Target, the helicase ATP-binding domain of the ATP-dependent RNA helicase DBP3 from Ajellomyces capsulatus: WPYLFAGRDVIGVAETGSGKTLAFGVPCIRKVLEINASHSSFRISAVIITPTRELAMQIHDQLVKFTPNGVGLACIYGGASKDDQRRALKKASVIVATPGRLKDFHSDESLNLKKVKYLVLDEADRMLDKGFEQDIKDIVSAMPSSRKRQTVMFTATWPISVRKLATTFMKEPVTV
Parent at the outset, a nanobody: EVQLVESGGGLVQAGGSLRLSCVASGITLRGRLMAWYRQPPGNERDWVATIFRKLIYYADSVKGRFTVSRDNAKNTLYLQMNSLEPEDTATYYCWDLDNLIWGQGTLVTVSS

Here is the predicted structure of the unmutated complex.
């Protein structure tokens, strides 16, 4: 918790979504507000990646409850209208997304990840079990390097594949 | 220990005004990310306004009628509520988002 507000990369080992949305969501909103205070133009500053559309919608609905109107939120997932989601991206500062649809929008240049300063990899072990490893790598490689971005990972298990993801994309993370 | 105490609620007629106060102890409010929420009877808490440093954001339903301010010398957050409507009836809470701490709330009742 204190490490998130200090700007450190954090790995949270948690079995279920037991209040973790507030844990990563409040620092996310704080960081986006700081960025928006310094810039006159819209930009995607934070990305939260989660394994399923149901989880993405849950996280988005929770964030809406404490996100100021000046911070645009978009929820991006497969199995729903791509055009509706593309319209939501026009004013978004924060994206909650499943990996496949997010990569799809990145590939067709509907969004710009070069200014992302806060990344959450939610339920990382589950995302890898669903076969999203390459999608995640492609998405995160389009963002600023780990030295210029804060990255937070939540995972229930710690297999070698999750450890490699953390080693590749996080900077000296604190495990909690 | 961090504590937030709201006050200033009461019964007021539609069109009237009230000023709510949120006094903080255990933290310094200067520049801090703080919010006002309200909980209408029988409903969930609704966002009202947020203040961070010099940035202030309002819910559409209160924009132009409510004003947030901060008095750093008194370590107090204010919510000035003007042109009150019956829909504004709720228990009002201040929230320290950095520590995830709520005050105990102050009831505002707006009669027609």
């Amino acid at each position: 918790w204190p490490y998130l507000f200090a700007g450190r990369d954090v790995i949270g080992v948690a079995e279920t979504g037991s209040g973790k949305t507030l844990a990563f969501g409040v620092p996310c909103i704080r960081k986006v507000l700081e960025i928006n205070a310094s810039h006159s133009s819209f930009r995607i500053s934070a990305v939260i990646i989660t394994p399923t559309r149901e989880l993405a919608m849950q996280i988005h609905d929770q964030l809406v409850k404490f996100t100021p109107n000046g911070v645009g939120l978009a929820c991006i997932y497969g199995g729903a209208s791509k055009d509706d989601q593309r319209r939501a991206l026009k004013k978004a500062s924060v994206i909650v997304a499943t990996p496949g649809r997010l990569k799809d929008f990145h590939s067709d240049e509907s969004l710009n990840l070069k200014k992302v300063k806060y990344l959450v990899l939610d339920e990382a072990d589950r995302m890898l079990d669903k076969g999203f490893e390459q999608d995640i790598k492609d998405i995160v490689s389009a963002m600023p390097s780990s030295r210029k971005r804060q990255t937070v990972m939540f995972t229930a298990t710690w297999p070698i594949s999750v450890r490699k993801l953390a080693t590749t994309f996080m900077k000296e993370p604190v495990t909690v | 220990e961090v504590q937030l105490v709201e006050s200033g609620g009461g019964l007021v007629q539609a069109g009237g005004s009230l000023r709510l106060s949120c006094v903080a102890s255990g933290i310094t409010l200067r520049g801090r990310l703080m919010a006002w929420y309200r909980q209408p009877p029988g409903n969930e808490r609704d966002w009202v306004a947020t203040i961070f440093r010099k940035l202030i954001y309002y819910a559409d339903s209160v924009k132009g009628r409510f004003t947030v301010s901060r008095d750093n010398a008194k370590n107090t957050l204010y919510l000035q509520m003007n042109s009150l409507e019956p829909e504004d009836t709720a228990t009002y809470y201040c929230w320290d988002l950095d520590n995830l701490i709520w005050g105990q709330g102050t009831l505002v009742t707006v009669s027609s």

DBP3 is a DEAD-box protein, one of a family that uses ATP to remodel RNA. Residues are numbered sequentially along each chain shown, so the nanobody numbers follow no antibody scheme. All structures here, and all verdicts on binding, are computed from models of the two proteins together; nothing is measured.

The site on the target combines helix and loop. The helices supply Phe5, Leu22, Val26, Ile29, Arg30, Leu33, Glu34, Lys65 and Phe66; the loops supply Pro68, Asn69 and Gly70. It is therefore a largely greasy surface with charges set into it, notably Arg30, Glu34 and Lys65. The nanobody meets it with all three CDRs and some framework residues.

Round 1 tests the mutation p.Thr50Arg in CDR2. It is predicted to weaken binding greatly, so the parent stays. In the parent, the binder's Thr50 rests against the target's Pro68. The model finds no reliable placement for the variant, so there are no new contacts to read. A likely reason is size and charge: a long, positive side chain replaces a small, neutral one beside a proline.

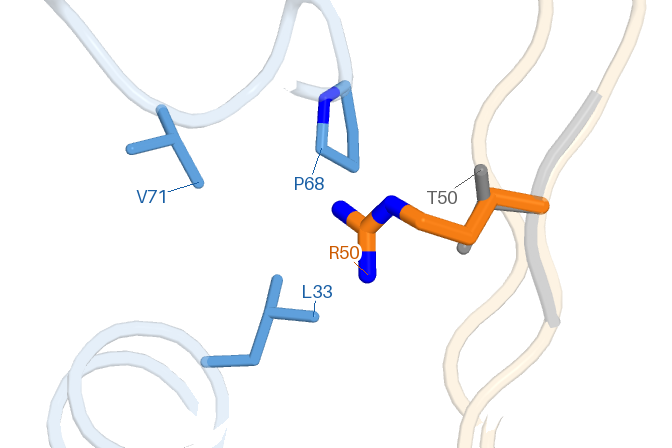
p.Thr50Arg laid onto the parent's pose, near the target's Leu33, Pro68 and Val71; the old side chain is gray, the new one orange and the target blue. Dashes in these pictures mark polar contacts in a single prediction; a bond that most other predictions lack is treated as absent in the text.

Round 2 returns to that position with p.Thr50Val. Predicted affinity is lower, though the drop is smaller than with arginine, and the parent is kept. Again the pose is too uncertain to show what happens against the target's Pro68. Valine is close to threonine in size but lacks its hydroxyl, so the lost polarity may matter; the contacts cannot confirm it.

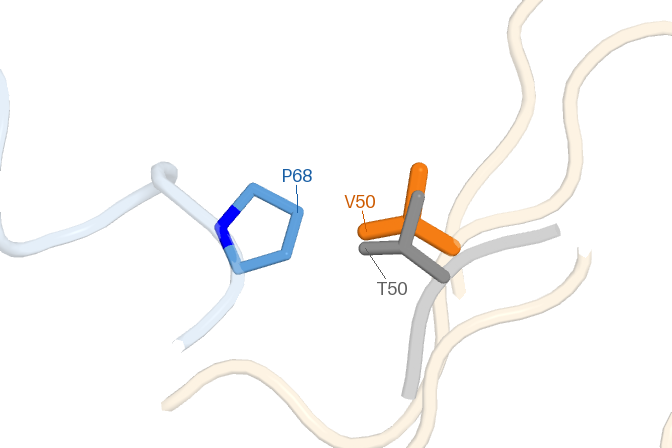
p.Thr50Val beside the target's Pro68.

Round 3 pairs two CDR2 mutations, p.Phe52His and p.Tyr57Gly. The modelled interaction gets much weaker, and the parent is unchanged. In the parent, the binder's Phe52 lies across the target's Arg30, Leu33 and Glu34, while Tyr57 covers the target's Leu33, Pro68 and Gly70. The pair yields no trustworthy pose. Glycine removes a whole aromatic side chain, which probably costs contact, but the share of each mutation is unknown.

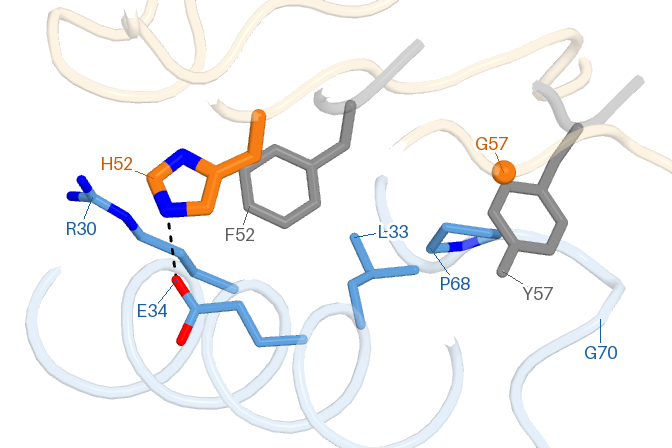
p.Phe52His and p.Tyr57Gly with the target's Arg30, Leu33, Glu34, Pro68 and Gly70.

Round 4 is p.Leu55Gln, also in CDR2. It is predicted to strengthen binding, and the variant becomes the new parent. The old Leu55 touches only the target's Ala37. Gln55 keeps that contact, adds packing on the target's Leu33, and its side chain hydrogen-bonds to the backbone of Leu33. Leucine's side chain cannot form such a bond, which plausibly explains the gain. It comes despite the binder's Tyr37 losing its packing on the target's Phe66.

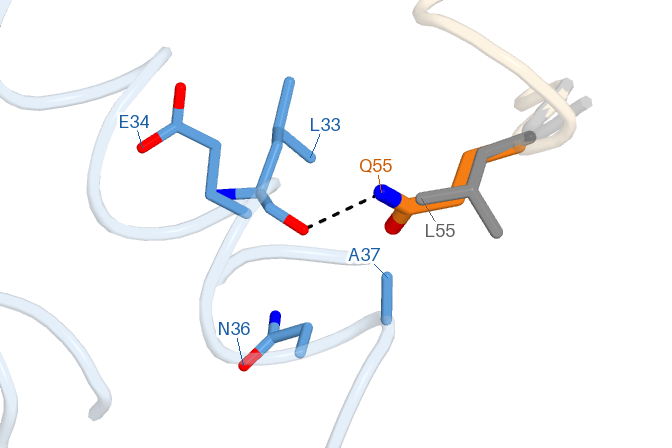
p.Leu55Gln near the target's Leu33, Glu34, Asn36 and Ala37.

Round 5 moves to CDR3 with p.Leu100Arg. Predicted affinity falls sharply; the parent, now carrying Gln55, stands. Leu100 of the binder packs against the target's Trp1, and the arginine variant has no dependable pose to compare. Placing a positive charge where a greasy side chain met an aromatic one is the probable problem.

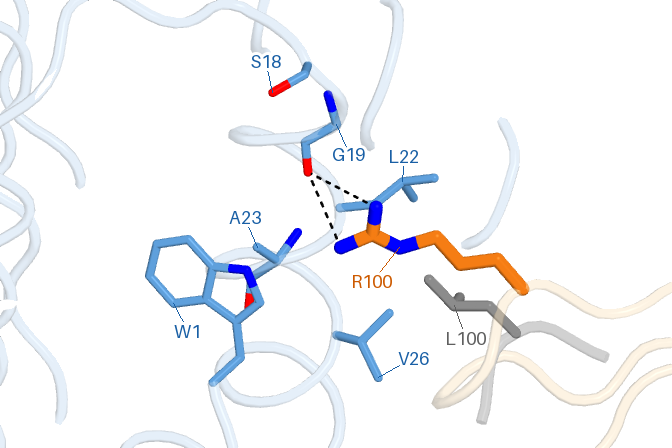
p.Leu100Arg with the target's Trp1, Ser18, Gly19, Leu22, Ala23 and Val26.

Round 6 combines p.Tyr57His in CDR2 with p.Leu97Glu in CDR3. Together they are predicted to weaken binding greatly, and the parent remains. Tyr57 covers the target's Leu33, Pro68 and Gly70; Leu97 only grazes the target's Val26 and Phe66. The variant's pose is unreliable. Glutamate's negative charge suits those two nonpolar neighbors poorly, which may contribute, but the histidine could be equally to blame.

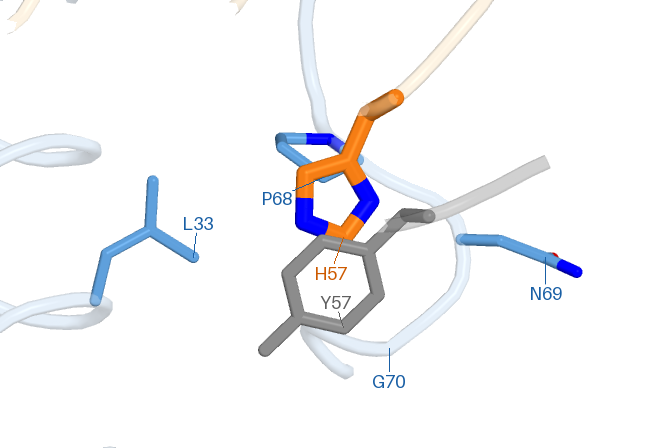
p.Tyr57His near the target's Leu33, Pro68, Asn69 and Gly70.

Round 7 changes two neighbors in CDR1, p.Gly31Asp and p.Arg32Gln. The modelled interaction gets stronger, and both mutations pass into the parent. Neither original residue has a steady contact with the target. Now the backbone of Asp31 hydrogen-bonds to the target's Arg30, and Gln32 lightly touches the same arginine. A negative charge arriving near Arg30 as a positive one leaves is a reasonable explanation, though the two mutations are not separated.

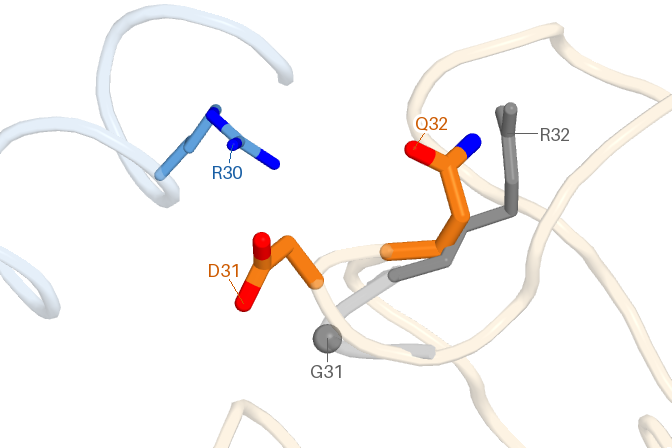
p.Gly31Asp and p.Arg32Gln beside the target's Arg30.

Round 8 tries p.Phe52Leu on its own. It is predicted to weaken binding, so the phenylalanine is retained in the parent. Leu52 still packs on the target's Arg30 and Leu33 but no longer reaches Glu34. Elsewhere, the hydrogen bond from the backbone of the binder's Tyr58 to the target's Asn69 disappears. Leucine is smaller than phenylalanine and has no aromatic ring, so it probably covers this patch less well.

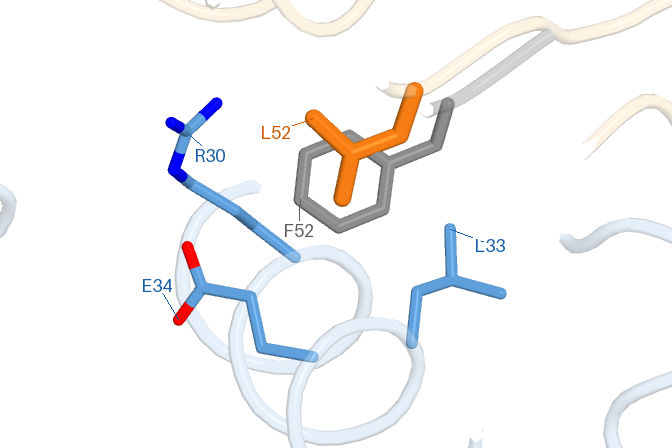
p.Phe52Leu with the target's Arg30, Leu33 and Glu34.

Round 9 makes three mutations at once: p.Leu33Phe in CDR1, p.Tyr57Pro in CDR2 and p.Leu97Val in CDR3. Predicted affinity is far lower, and the parent does not change. There, the binder's Leu33 packs on the target's Arg30, Tyr57 on Leu33, Pro68 and Gly70, and Leu97 skims Val26 and Phe66. No confident arrangement emerges for the triple variant. The loss of tyrosine's ring is one plausible cause among several that this round cannot separate.

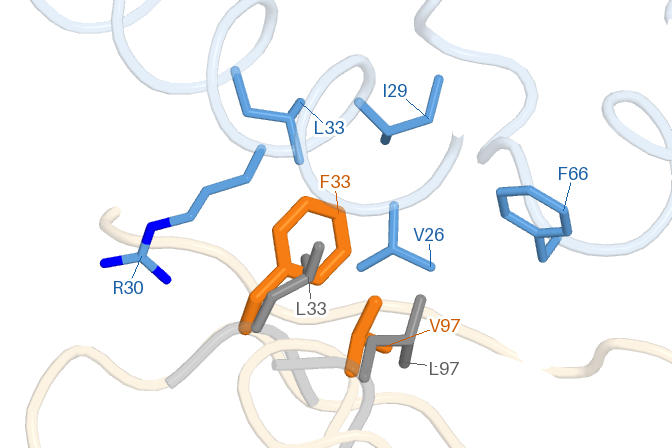
p.Leu33Phe and p.Leu97Val laid onto the parent's pose, with the target's Val26, Ile29, Arg30, Leu33 and Phe66.

Round 10 puts an aromatic residue at position 55, p.Gln55Phe. The modelled interaction becomes much weaker, leaving the parent as it is. Gln55 bonds through its side chain to the backbone of the target's Leu33 and packs on Leu33 and Ala37. The replacement cannot be placed with confidence. Phenylalanine's side chain is bulkier and cannot make that hydrogen bond, a likely reason for the loss.

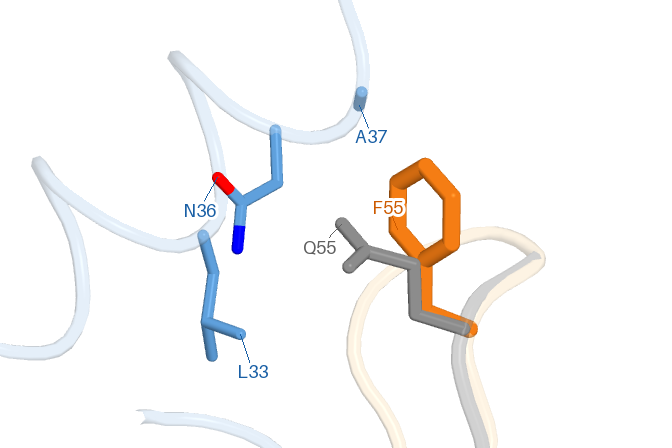
p.Gln55Phe laid onto the parent's pose, near the target's Leu33, Asn36 and Ala37.

Round 11 joins p.Gln32His in CDR1 to p.Gln55Leu in CDR2. Binding is predicted to be weaker, and neither mutation is carried forward. Leu55 still packs on the target's Leu33 and Ala37 but gives up the hydrogen bond to the Leu33 backbone. His32 loses the light touch on the target's Arg30. The backbone bonds from the binder's Asp31 to Arg30 and from Tyr58 to Asn69 go too. The missing polar contact at position 55 fits round 4, but the histidine may also play a part.

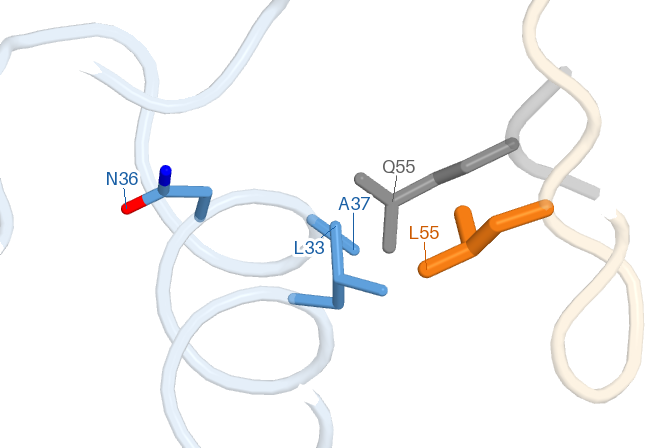
p.Gln55Leu with the target's Leu33, Asn36 and Ala37.

Round 12 brings p.Gln32Trp and p.Leu33Gln in CDR1 together with p.Leu97Ile in CDR3. The trio is predicted to weaken binding greatly; the parent stays in place. Its Gln32 brushes the target's Arg30, its Leu33 packs on that same residue, and its Leu97 lies lightly by Val26 and Phe66. The new pose is not reliable enough to show which contacts survive. Tryptophan's much greater bulk may disturb the loop, but nothing here isolates it.

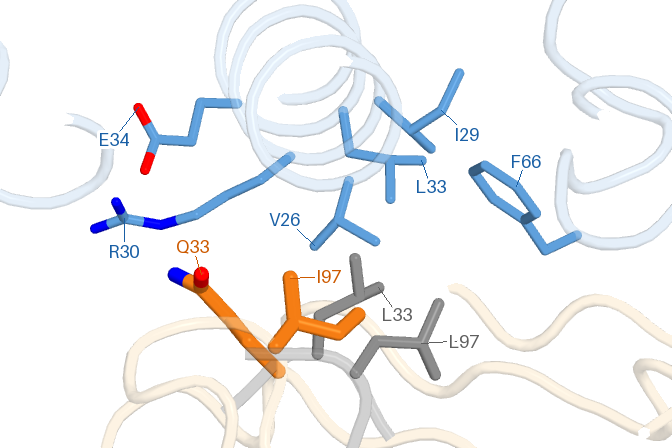
p.Leu33Gln and p.Leu97Ile near the target's Val26, Ile29, Arg30, Leu33, Glu34 and Phe66.

Round 13 combines p.Asp31Trp in CDR1 with p.Leu97Phe and p.Asp98Leu in CDR3. Predicted affinity is lower, and the parent holds. Phe97 packs more firmly on the target's Val26 and Phe66, and the binder's Glu44 gains a salt bridge with Lys65. The binder's Leu33 now packs on the target's Leu33, and its Tyr37 on Phe66. Against this, Asp31's backbone bond to Arg30 is lost, as is Asp98's salt bridge with that arginine. Leu98 still packs on Phe5 and gains a backbone bond to Trp1. Removing two negative charges near Arg30 probably outweighs the added contacts.

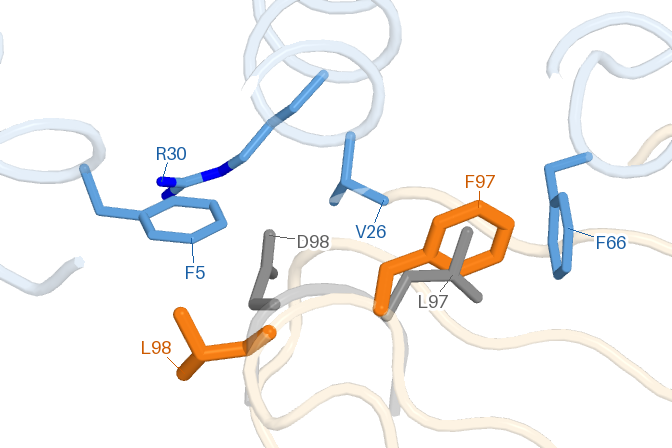
p.Leu97Phe and p.Asp98Leu with the target's Phe5, Val26, Arg30 and Phe66.

Round 14 pairs p.Phe52Tyr in CDR2 with p.Asp98Glu in CDR3. The modelled interaction gets weaker, so the parent is kept. On paper much looks favorable: Tyr52 keeps the packing on the target's Arg30, Leu33 and Glu34 and adds hydrogen bonds to Arg30 and Glu34. Glu98 keeps the salt bridge with Arg30 and the packing on Phe5, while adding packing on Arg30 and a backbone bond to Trp1. The binder's Trp95 also gains the target's Leu22. The one listed loss is Asp31's backbone bond to Arg30. That seems a thin explanation, and the contacts do not settle the matter.

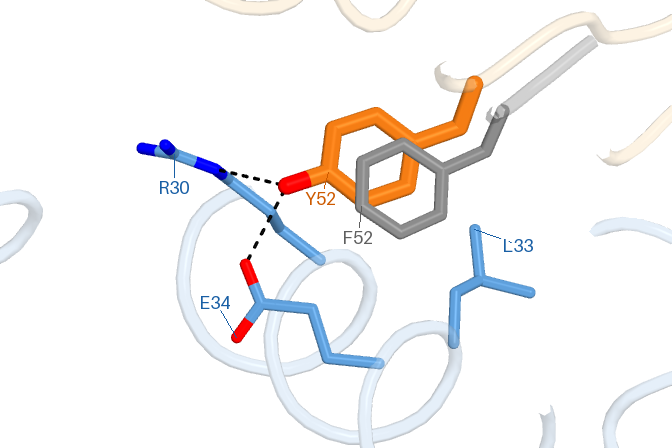
p.Phe52Tyr beside the target's Arg30, Leu33 and Glu34.

Round 15 alters three places: p.Arg30Glu in CDR1, p.Ile56Lys in CDR2 and p.Trp95Ile in CDR3. Binding is predicted to be stronger, and all three mutations enter the parent. Positions 30 and 56 of the binder have no steady target contact before or after. Trp95 packs on the target's Phe66, whereas Ile95 barely meets it; the binder's Tyr37 and Trp102 pack there instead. The smaller isoleucine may make room for them, but the gain belongs to the trio as far as anyone can tell.

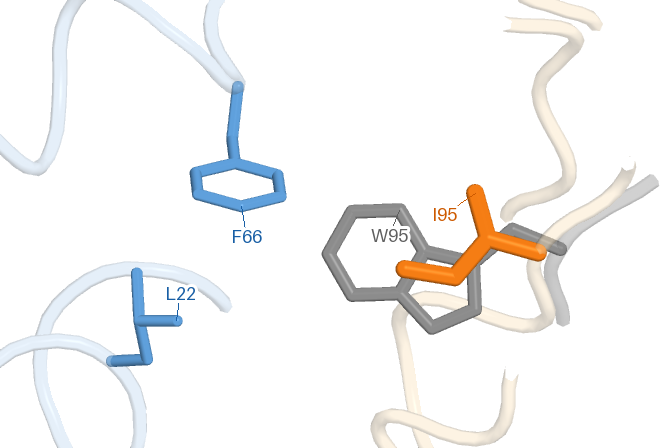
p.Trp95Ile near the target's Leu22 and Phe66.

Round 16 is a single mutation, p.Gln55Arg. It is predicted to weaken binding greatly, and the parent retains glutamine. Arg55 packs on the target's Ala37 but loses the hydrogen bond to the backbone of Leu33. Packing also fades elsewhere: the binder's Leu33 and Asp98 come off the target's Arg30, and Tyr57 comes off Gly70. Arginine is polar too, so polarity alone is not enough here; its greater length and positive charge are the likely difficulty.

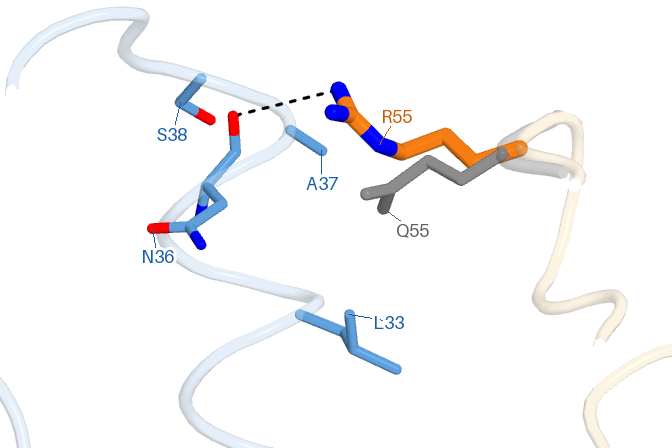
p.Gln55Arg with the target's Leu33, Asn36, Ala37 and Ser38.

Round 17 groups p.Leu33Ala in CDR1, p.Phe52Trp in CDR2 and p.Leu97Asp in CDR3. Predicted affinity drops heavily, and the parent is untouched. Its Leu33 packs on the target's Arg30, its Phe52 on Arg30, Leu33 and Glu34, and its Leu97 now on Phe66. The variant has no secure pose. Aspartate puts a charge where a greasy residue faced an aromatic one, a plausible cost, but the three effects remain entangled.

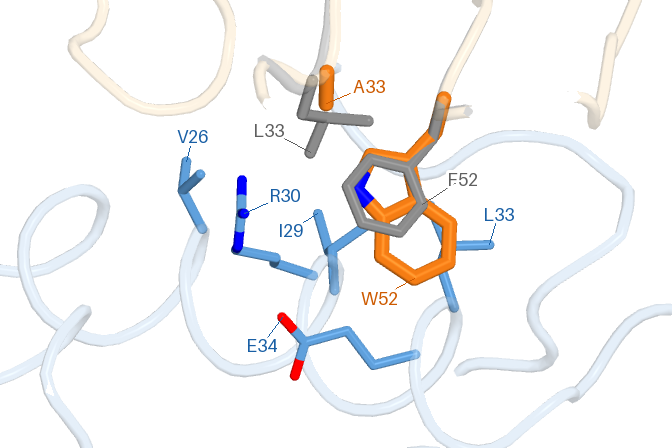
p.Leu33Ala and p.Phe52Trp laid onto the parent's pose, with the target's Val26, Ile29, Arg30, Leu33 and Glu34.

Round 18 takes p.Tyr57Asn in CDR2 with p.Leu97Arg and p.Asp98Ser in CDR3. The modelled interaction is far weaker, and the parent stays. In it, Tyr57 covers the target's Leu33, Pro68 and Gly70, Leu97 packs on Phe66, and Asp98 packs on Phe5 and Arg30 while forming a salt bridge with Arg30. No dependable pose replaces these contacts. Serine has no charge with which to pair with Arg30, one probable loss among the three mutations.

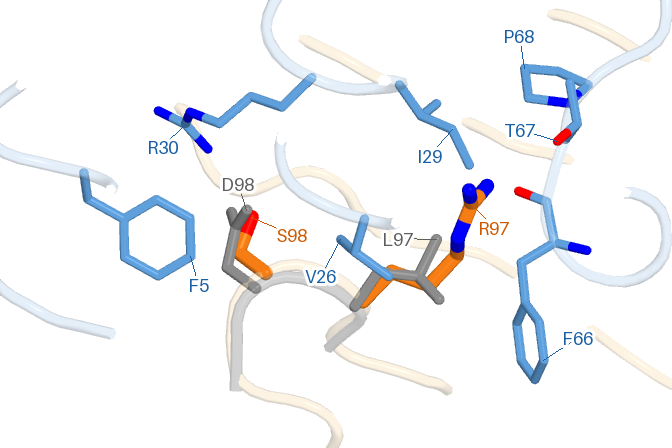
p.Leu97Arg and p.Asp98Ser laid onto the parent's pose, near the target's Phe5, Val26, Ile29, Arg30, Phe66, Thr67 and Pro68.

The rounds end with the parent from round 15 as the best design. It carries p.Arg30Glu, p.Gly31Asp, p.Arg32Gln, p.Leu55Gln, p.Ile56Lys and p.Trp95Ile, and is predicted to bind far more strongly than the starting nanobody.

Best design: EVQLVESGGGLVQAGGSLRLSCVASGITLEDQLMAWYRQPPGNERDWVATIFRKQKYYADSVKGRFTVSRDNAKNTLYLQMNSLEPEDTATYYCIDLDNLIWGQGTLVTVSS

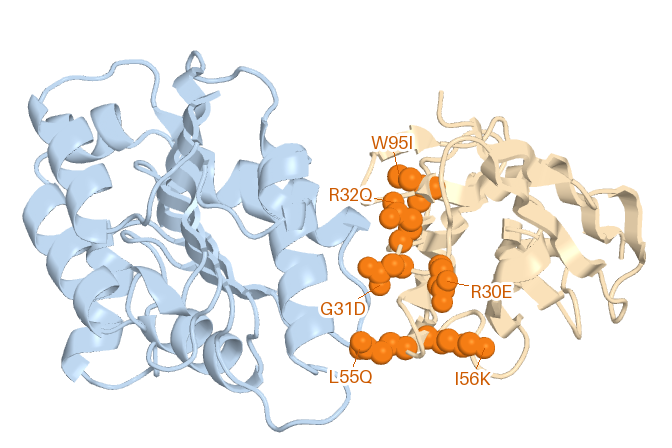
The whole final complex, with the target pale blue, the binder pale orange and the side chains that differ from the start shown as orange spheres.

What this target wants, as far as the predictions go, is a greasy, aromatic surface with a few well-placed polar groups. The clearest lesson is at binder position 55, where single mutations favor glutamine: it bonds to the backbone of the target's Leu33, while phenylalanine and arginine fare much worse. Position 50 favors the small, polar threonine over valine and, more strongly, over arginine. Position 52 favors phenylalanine over leucine against Arg30, Leu33 and Glu34; histidine, tyrosine and tryptophan also do worse, but only in combinations. Position 100 favors a greasy leucine over arginine.

Other lessons are less certain because mutations came together. Tyr57, spanning Leu33, Pro68 and Gly70, is best left alone, since every set that replaces it is predicted to bind far worse. Leu33 and Leu97 of the binder also look worth keeping, with charges at 97 a particular risk beside Phe66. Around the target's Arg30, the predictions favor negative charge, with Asp31 and Asp98 both forming salt bridges in the final model. Even a glutamate at 98 comes with a loss when paired with Tyr52. Isoleucine at 95 is acceptable within its trio, as Tyr37 and Trp102 cover Phe66.

Framework residues Tyr37 and Trp47 hold Lys65, Phe66, Pro68 and Asn69, and are never varied. Nor is the binder's Arg53, which sits close to the like-charged Arg30 in the final model and remains an open question.